Engineer: The target is a phosphohistidine phosphatase from Rikenellaceae, and the site for our 64-residue minibinder is made mostly of helices and loops.

Target sequence: MKRLYIVRHGAAQSSFEAGSDFARRLVPAGEERVRAVAEHFAALPEVVFPQRIVSSAAPRAAQTARIWASVLGVGAERYAETAELYRGGPAVYLDTIVRSLPDEVSCAMAVGHNPAVSELLASLTGVPAGEYLMRKGDAACVAFDLPDDARWEELYAAEGEMERYLIAASV

Starting binder: MSLFSFFPISALLSIIRNQIVGEEQFEEILKEMEKQGLSLESPPEELRKFLKENFPEVYDEIFS

Folding the sequences together gives this model.
């Protein structure tokens, strides 16, 4: 089984407060909510943890990803940030995963922005674009019926099943 | 290169109505669109700019 967690960043400042859209950081309530979601996830029975985390370099996404990494014990050598995920569409997210992850990795997390994360979730699960709109701090797991060591490139043509969806506002 | 950038205005309005706002705020959006001359035939980019300028919280839910 290959698994990809797709996470949208938590609640963040306005662009006015931050000085630019890129510089927007999580607000305190957003940090607290992201931590609550990650801690809830970690306490679930038989949940599969991501072995690697890749995030947009925009501060609001990176802060979200760092909270997840801290709660789940994902070390720095298994963690990456890239500016490409700030403006990239869903294909850029897949390309980044394919380039960044060894095939021996069976479970990974990508942290980013709408609309790309919502479009990616829809594309990977075989539903029309617009079917999902991920909310701030939400996390989804897409599971693929593939060998654990399958090439990540197989996701370009695979259809996965949404194994789990965590609603940040409900945690 | 977001697929949402190519959605017809009707599809984006459906997302807004069904997933982001309540009926009262949706009616307010439609009223402001009419005041500014936006229609279902307008380019989708104009809706994006309209939302950013007039309903930034809605813009943020979709495009951020």
């Amino acid at each position: 089984m290959k698994r990809l967690y797709i996470v949208r960043h938590g609640a963040a400042q306005s662009s006015f407060e931050a000085g630019s859209d890129f510089a927007r950081r999580l607000v305190p309530a957003g940090e607290e909510r992201v931590r609550a979601v990650a801690e809830h996830f970690a306490a679930l029975p038989e949940v599969v943890f991501p072995q690697r985390i890749v995030s947009s370099a925009a501060p609001r996404a990176a802060q979200t990803a760092r909270i997840w990494a801290s709660v789940l014990g994902v070390g720095a050598e298994r963690y990456a940030e890239t500016a490409e995920l700030y403006r990239g569409g869903p294909a850029v997210y897949l390309d980044t995963i394919v380039r960044s992850l060894p095939d021996e990795v069976s479970c990974a997390m990508a942290v980013g922005h709408n609309p790309a994360v919502s479009e990616l979730l829809a594309s990977l699960t075989g539903v029309p674009a617009g079917e999902y709109l991920m909310r701030k701090g939400d996390a989804a797991c897409v599971a693929f019926d593939l060998p654990d060591d399958a090439r990540w490139e197989e996701l370009y043509a695979a259809e996965g099943e949404m194994e789990r969806y965590l609603i940040a506002a409900s945690v | 290169m977001s697929l949402f950038s190519f959605f017809p205005i009707s599809a984006l309005l459906s997302i807004i109505r069904n997933q982001i706002v309540g009926e009262e705020q949706f009616e307010e959006i439609l009223k402001e669109m009419e005041k500014q001359g936006l229609s279902l035939e307008s380019p989708p980019e104009e809706l994006r700019k309209f939302l950013k300028e007039n309903f930034p919280e809605v813009y943020d839910e979709i495009f951020s």

Analyst: Every structure and outcome here is computed, and none is a laboratory measurement. The binder's N-terminal loop starts against target P115, E119, A129 and G130. At its other end, binder D60, E61 and S64 meet a basic cluster of target R8, R24, R60, R135 and K136. Each round is compared with the parent, the best design so far.

Engineer: What do S2Y and S64Y do at the binder's two ends?

Analyst: The design ranks far lower. In the parent, S2 hydrogen bonds to target E119, and S64 to target R8, R24, R60 and N114. With tyrosines there is no reliable placement. The rings may be too bulky, but neither swap can be blamed alone.

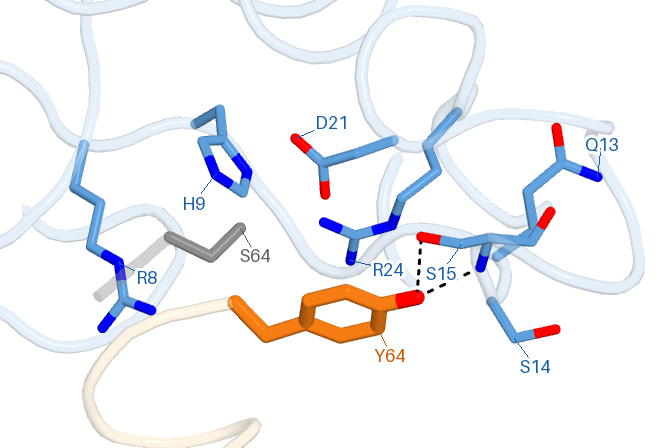
S64Y near target R8, H9 and R24, with the old side chain gray, the new one orange and target residues blue. Dashes in these pictures mark polar contacts in a single prediction; the text goes by what most predictions agree on, which may be fewer bonds.

Engineer: How about F4E in the N-terminal loop, with D60N in helix 4?

Analyst: Predicted binding is greatly reduced. Binder F4 lies against target P115, E119 and G130, while binder D60 forms salt bridges with target R24 and K136. The variant's position is uncertain. Putting an acid beside target E119 and removing the charge behind those bridges could both be costly.

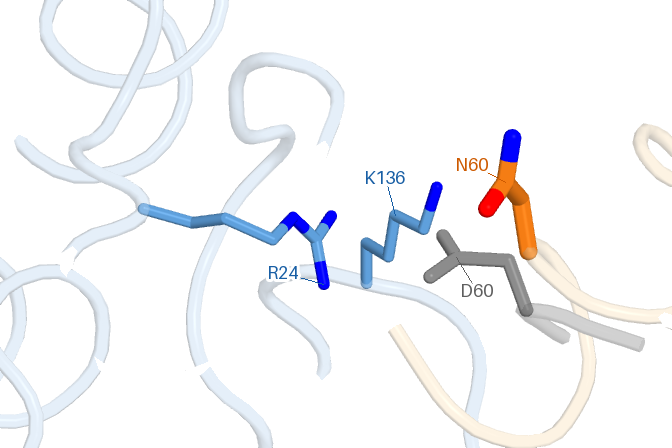
D60N beside target R24 and K136.

Engineer: And S2K with F4L?

Analyst: That pair ranks lower. Binder K2 trades the hydrogen bond to target E119 for a salt bridge with E159 and a backbone bond to S123, while binder L4 rests on target E119 and A129. The binder shifts, and its S64 loses target R60 and N114. New contacts at one end apparently fail to repay losses at the other.

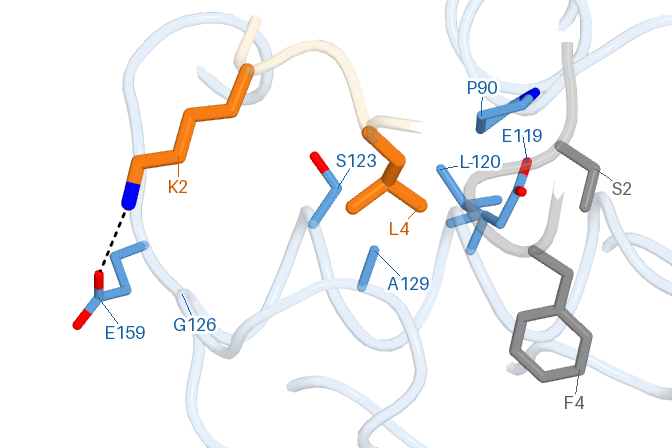
F4L and S2K near target E119, S123, A129 and E159, with the old binder overlaid on the new pose.

Engineer: What happens with F4S and S64W?

Analyst: The calculation disfavors them. Binder S4 only grazes target P90 and E119, giving up the phenylalanine's packing. Binder W64 settles against target R87 and P115, but the pose moves and binder E61 loses its salt bridges to target R8 and K136. Those losses may outweigh the ring's new contacts.

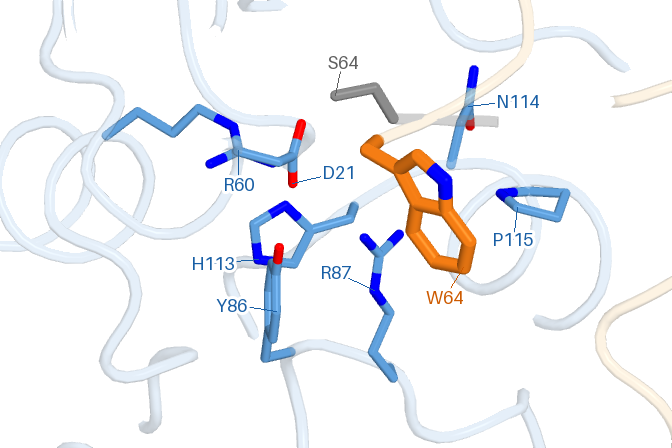
S64W among target R60, R87, H113, N114 and P115.

Engineer: What about M1E at the N-terminus and I15N in helix 1?

Analyst: This variant is predicted to bind much more weakly, and no dependable pose emerges. Binder M1 has no stable contact and I15 only brushes target G130 and L133, so the contacts explain little. Losing two hydrophobic side chains might affect the binder's own packing.

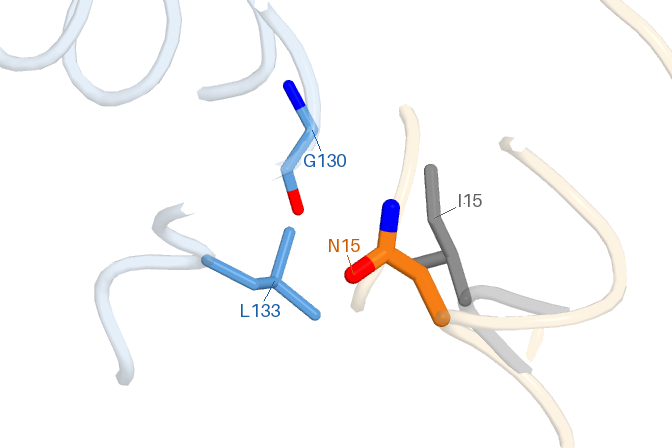
I15N near target G130 and L133, with the variant overlaid on the earlier pose.

Engineer: How do Q19R, in helix 1, and S64G fare?

Analyst: Predicted binding is reduced. Binder R19 keeps the backbone bond to target R135 and adds a hydrogen bond to the backbone of E131. Binder G64, lacking serine's hydroxyl, bonds to target H9 and R24 through its backbone. The pose shifts and binder D60 and E61 lose bonds to target R8, suggesting a less secure C-terminus.

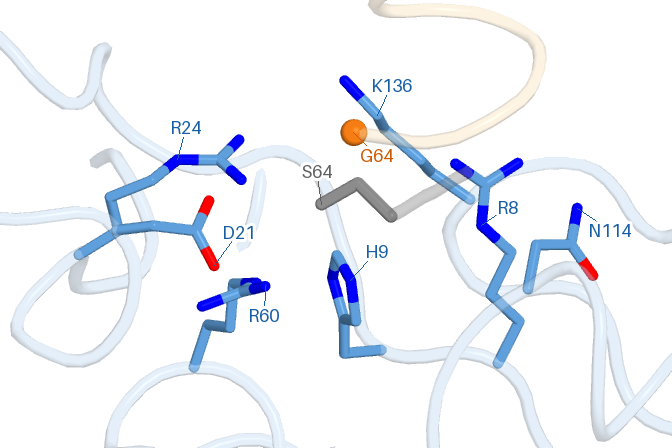
S64G among target R8, H9, R24, R60 and N114.

Engineer: What comes of L3I, with L47F in helix 3?

Analyst: It ranks below the parent. Binder position 3 loses its backbone bond to target E119, and position 47 makes no lasting contact either way. Binder S64 also loses hydrogen bonds to target R24 and R60. Branching near the backbone may alter the loop, though F47 could act indirectly.

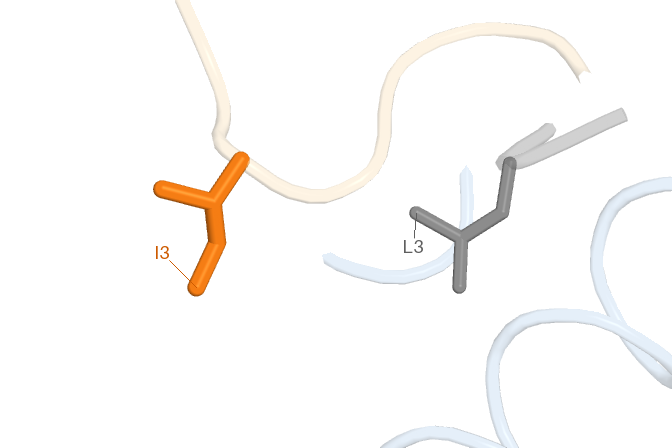
L3I with the old binder overlaid on the new pose and no target residue close enough to draw.

Engineer: And F4I by itself?

Analyst: Predicted binding is improved, so F4I enters the parent. Binder I4 keeps the packing against target P115 and E119 and the backbone bond to E119, while giving up G130. No added contact explains the gain, but a compact hydrophobe may fit more easily than a ring.

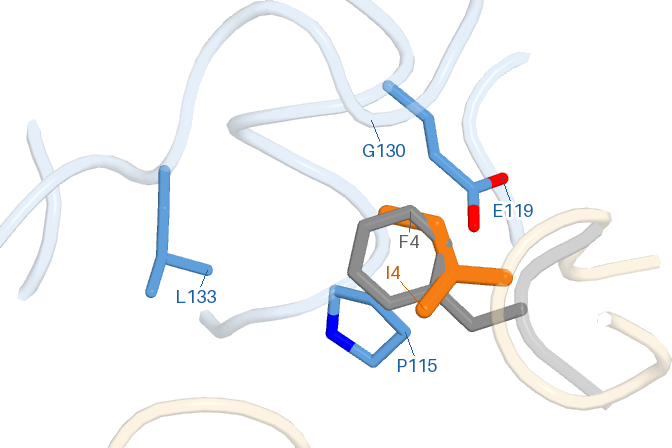
F4I beside target P115, E119, G130 and L133.

Engineer: What about I9V in helix 1 and Q25E in helix 2?

Analyst: They are strongly disfavored by the calculation. Neither position holds a target contact before or after. Yet binder Q19 loses a hydrogen bond to target G130, binder E61 its bridge to target K136, and binder S64 its bond to target R60. The effect seems indirect, perhaps through helix packing.

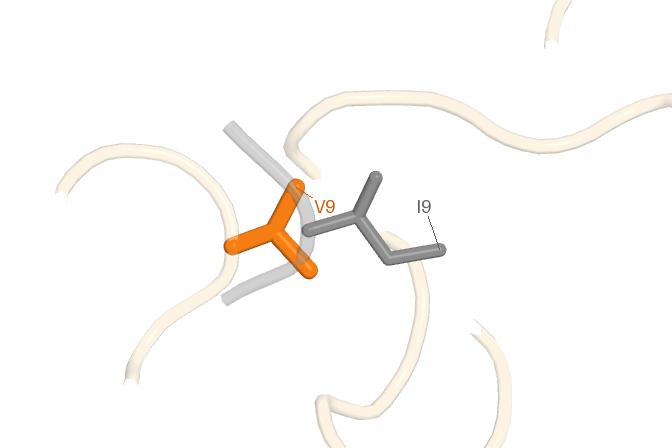
I9V, with no target residue near enough to show.

Engineer: Suppose L3I is paired with P56G, in helix 4?

Analyst: That ranks far lower, with no trustworthy placement. In this parent, L3 lies against target A129 and bonds through its backbone to target E119. Binder P56 has no persistent contact, but replacing rigid proline with flexible glycine could loosen the helix carrying D60 and E61.

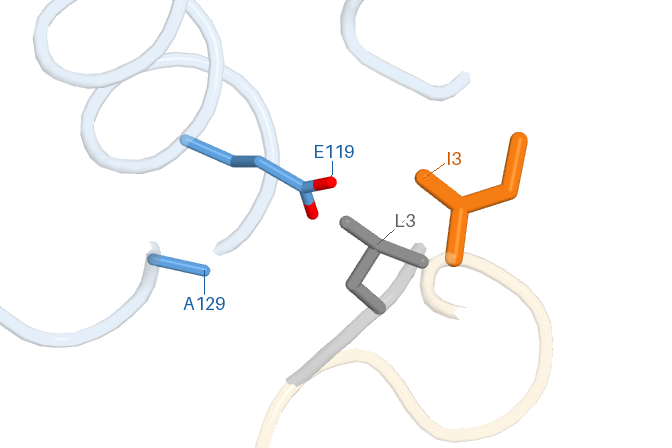
L3I near target E119 and A129.

Engineer: How does the round with F7M in the loop and I62V in helix 4 go?

Analyst: Predicted binding falls sharply. Binder position 7 leaves target A129 and G130 for E119, and binder S2 and L3 lose their bonds to that glutamate. Binder V62 skims target N114, P115 and L133 just as isoleucine does, so the lost ring seems the likelier cause.

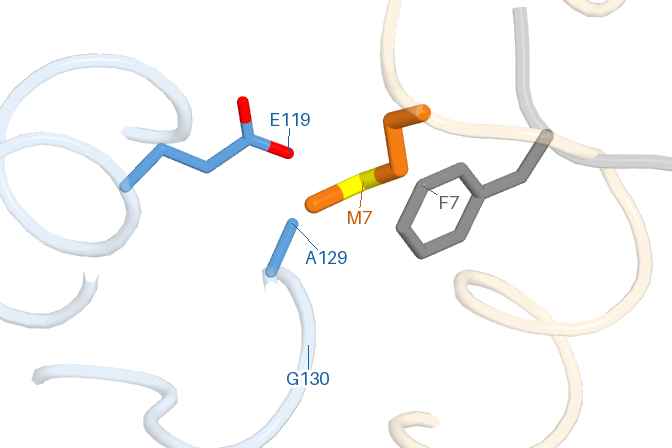
F7M beside target E119, A129 and G130.

Engineer: And L3N with I15A?

Analyst: Much weaker binding is predicted, and the pose is unresolved. The swaps put a polar amide where binder L3 meets target A129, and shorten the side chain near target G130 and L133. Both remove hydrophobic surface, which may be the problem.

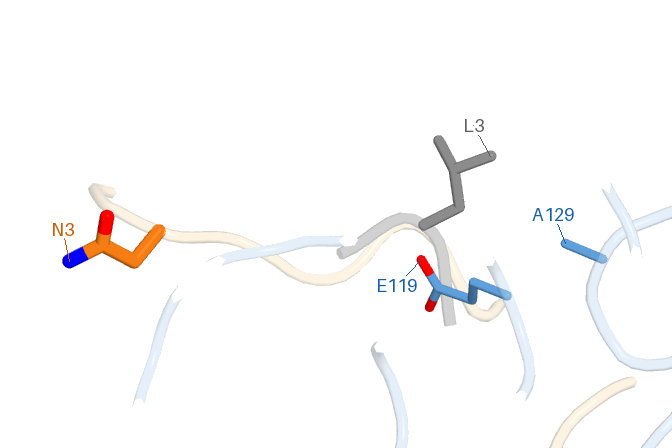
L3N near target E119 and A129, with the variant overlaid on the earlier pose.

Engineer: What do F6Q and I62V do together?

Analyst: They rank higher, and both carry forward. Binder F6 has no stable contact, whereas Q6 lies against target P90 and E119. Binder V62 stays marginal, near target N114 and P115. The pose shifts: binder S2 and L3 release target E119, and binder I4 moves onto target P90, A91 and L94. That nonpolar patch plausibly suits isoleucine, though neither swap earns the credit alone.

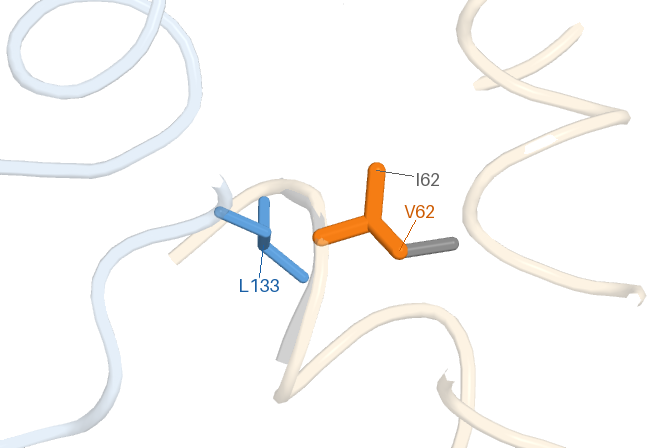
I62V near target L133.

Engineer: What about I4M and D60E?

Analyst: The calculation heavily disfavors them and cannot place the binder with confidence. Methionine is more flexible than the isoleucine on target P90, A91 and L94, and glutamate lengthens the acid that bridges target R24 and K136. Preserving hydrophobicity and charge is not enough, so shape probably matters at one position or both.

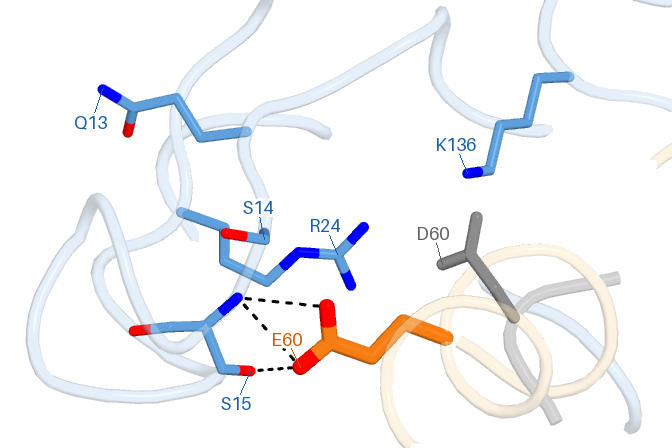
D60E near target S14, R24 and K136.

Engineer: And the loop swaps S5R and P43S?

Analyst: This design is predicted to bind more tightly and becomes the parent. Binder R5 keeps serine's backbone bond to target S123, and position 43 remains without a regular contact. Binder Q19 gains a hydrogen bond to the backbone of target E131, while binder F7 and I20 lose packing on target G130 and L133, respectively. These changes don't clearly explain the gain.

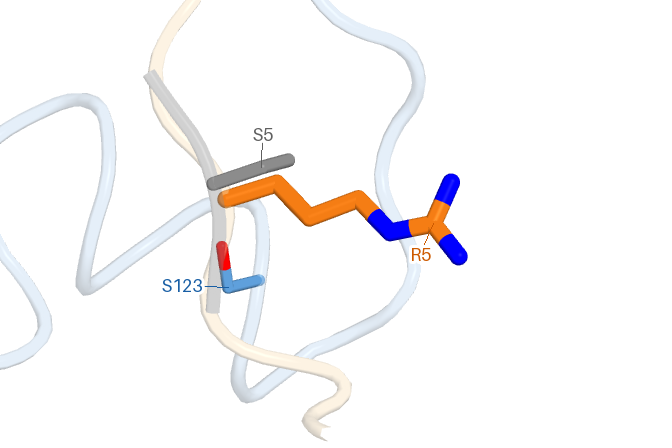
S5R beside target S123.

Engineer: How do I4F and F7L compare?

Analyst: They rank far below the parent. Binder F4 reaches target S123, L124 and Y156 but leaves P90. Binder L7 keeps target E119 and A129 but lacks the ring's contacts with S118 and A122. Binder R5 also loses target S123, and binder Q6 loses target P90. Moving bulk from position 7 to position 4 appears to unseat the loop.

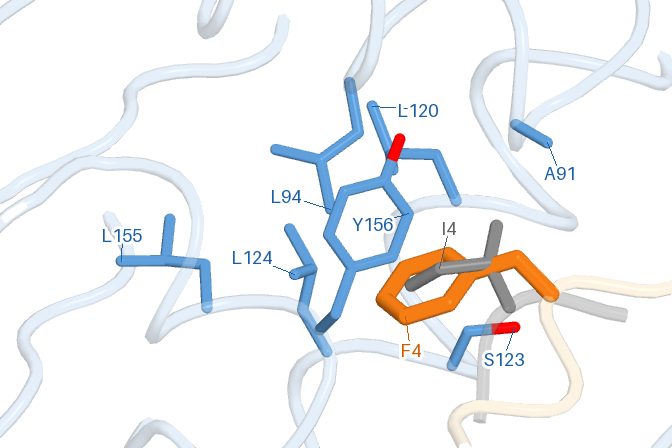
I4F among target A91, L94, L120, L124 and Y156.

Engineer: What does L3F do alone?

Analyst: Predicted binding is essentially unchanged, and the parent keeps L3. Either side chain only grazes target S123 and Y156, so in this pose a ring seems to have little to grip.

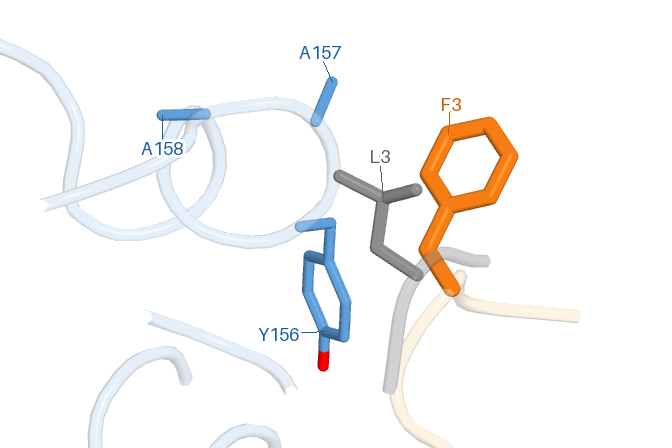
L3F near target Y156, A157 and A158.

Engineer: And R5T with Q6K?

Analyst: The pair ranks about level and is not kept. Binder T5 retains the backbone bond to target S123, which evidently doesn't require arginine. Binder K6 lies against target P90 and E119 as glutamine does, suggesting that the side chain's stem matters more than its tip.

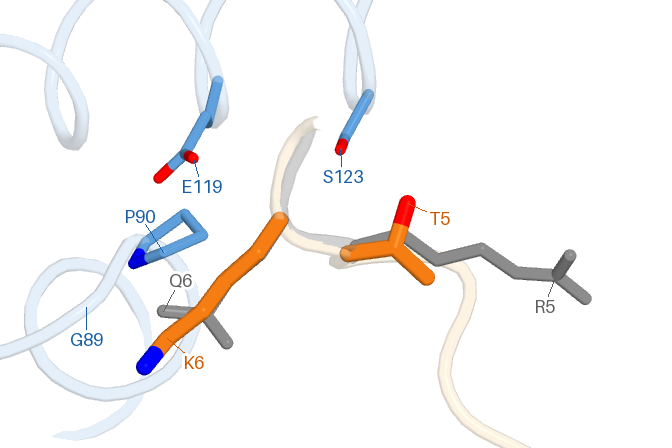
Q6K and R5T near target P90, E119 and S123.

Engineer: Which design is best overall?

Analyst: The one carrying F4I, S5R, F6Q, P43S and I62V. It ranks far higher than the start, and its predicted interface is confident.

Its sequence is: MSLIRQFPISALLSIIRNQIVGEEQFEEILKEMEKQGLSLESSPEELRKFLKENFPEVYDEVFS

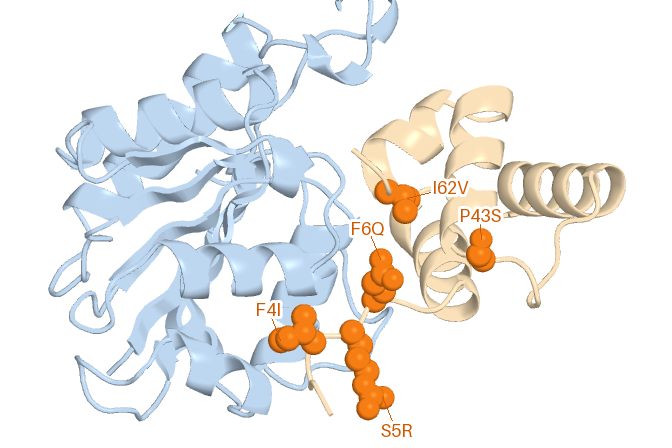
The final complex, with the target pale blue, the binder pale orange and side chains that differ from the start as orange spheres.

Engineer: So what does this target want from a binder?

Analyst: The predictions favor two anchors. One is the N-terminal loop, with a compact, branched isoleucine at 4 on target P90, A91, L94 and L120, and an aromatic ring at 7 across target S118, E119, A122 and A129. Between them, position 5 supplies a backbone bond, and position 6 accepts a long polar side chain.

The other is the C-terminus, where acidic D60 and E61 and a small, hydrogen-bonding S64 meet the target's basic cluster, and binder F63 covers target P115. Helix 1 adds nonpolar contacts through A11 and I15, and hydrogen bonds through Q19.

Designs with a polar residue at 4, no ring at 7, a less hydrophobic residue at 15, or a replacement for D60 or S64 all rank lower, although that evidence comes from paired swaps. The predictions also caution against gaining contacts at the expense of the C-terminal bonds, and against assuming that swaps outside the interface are harmless.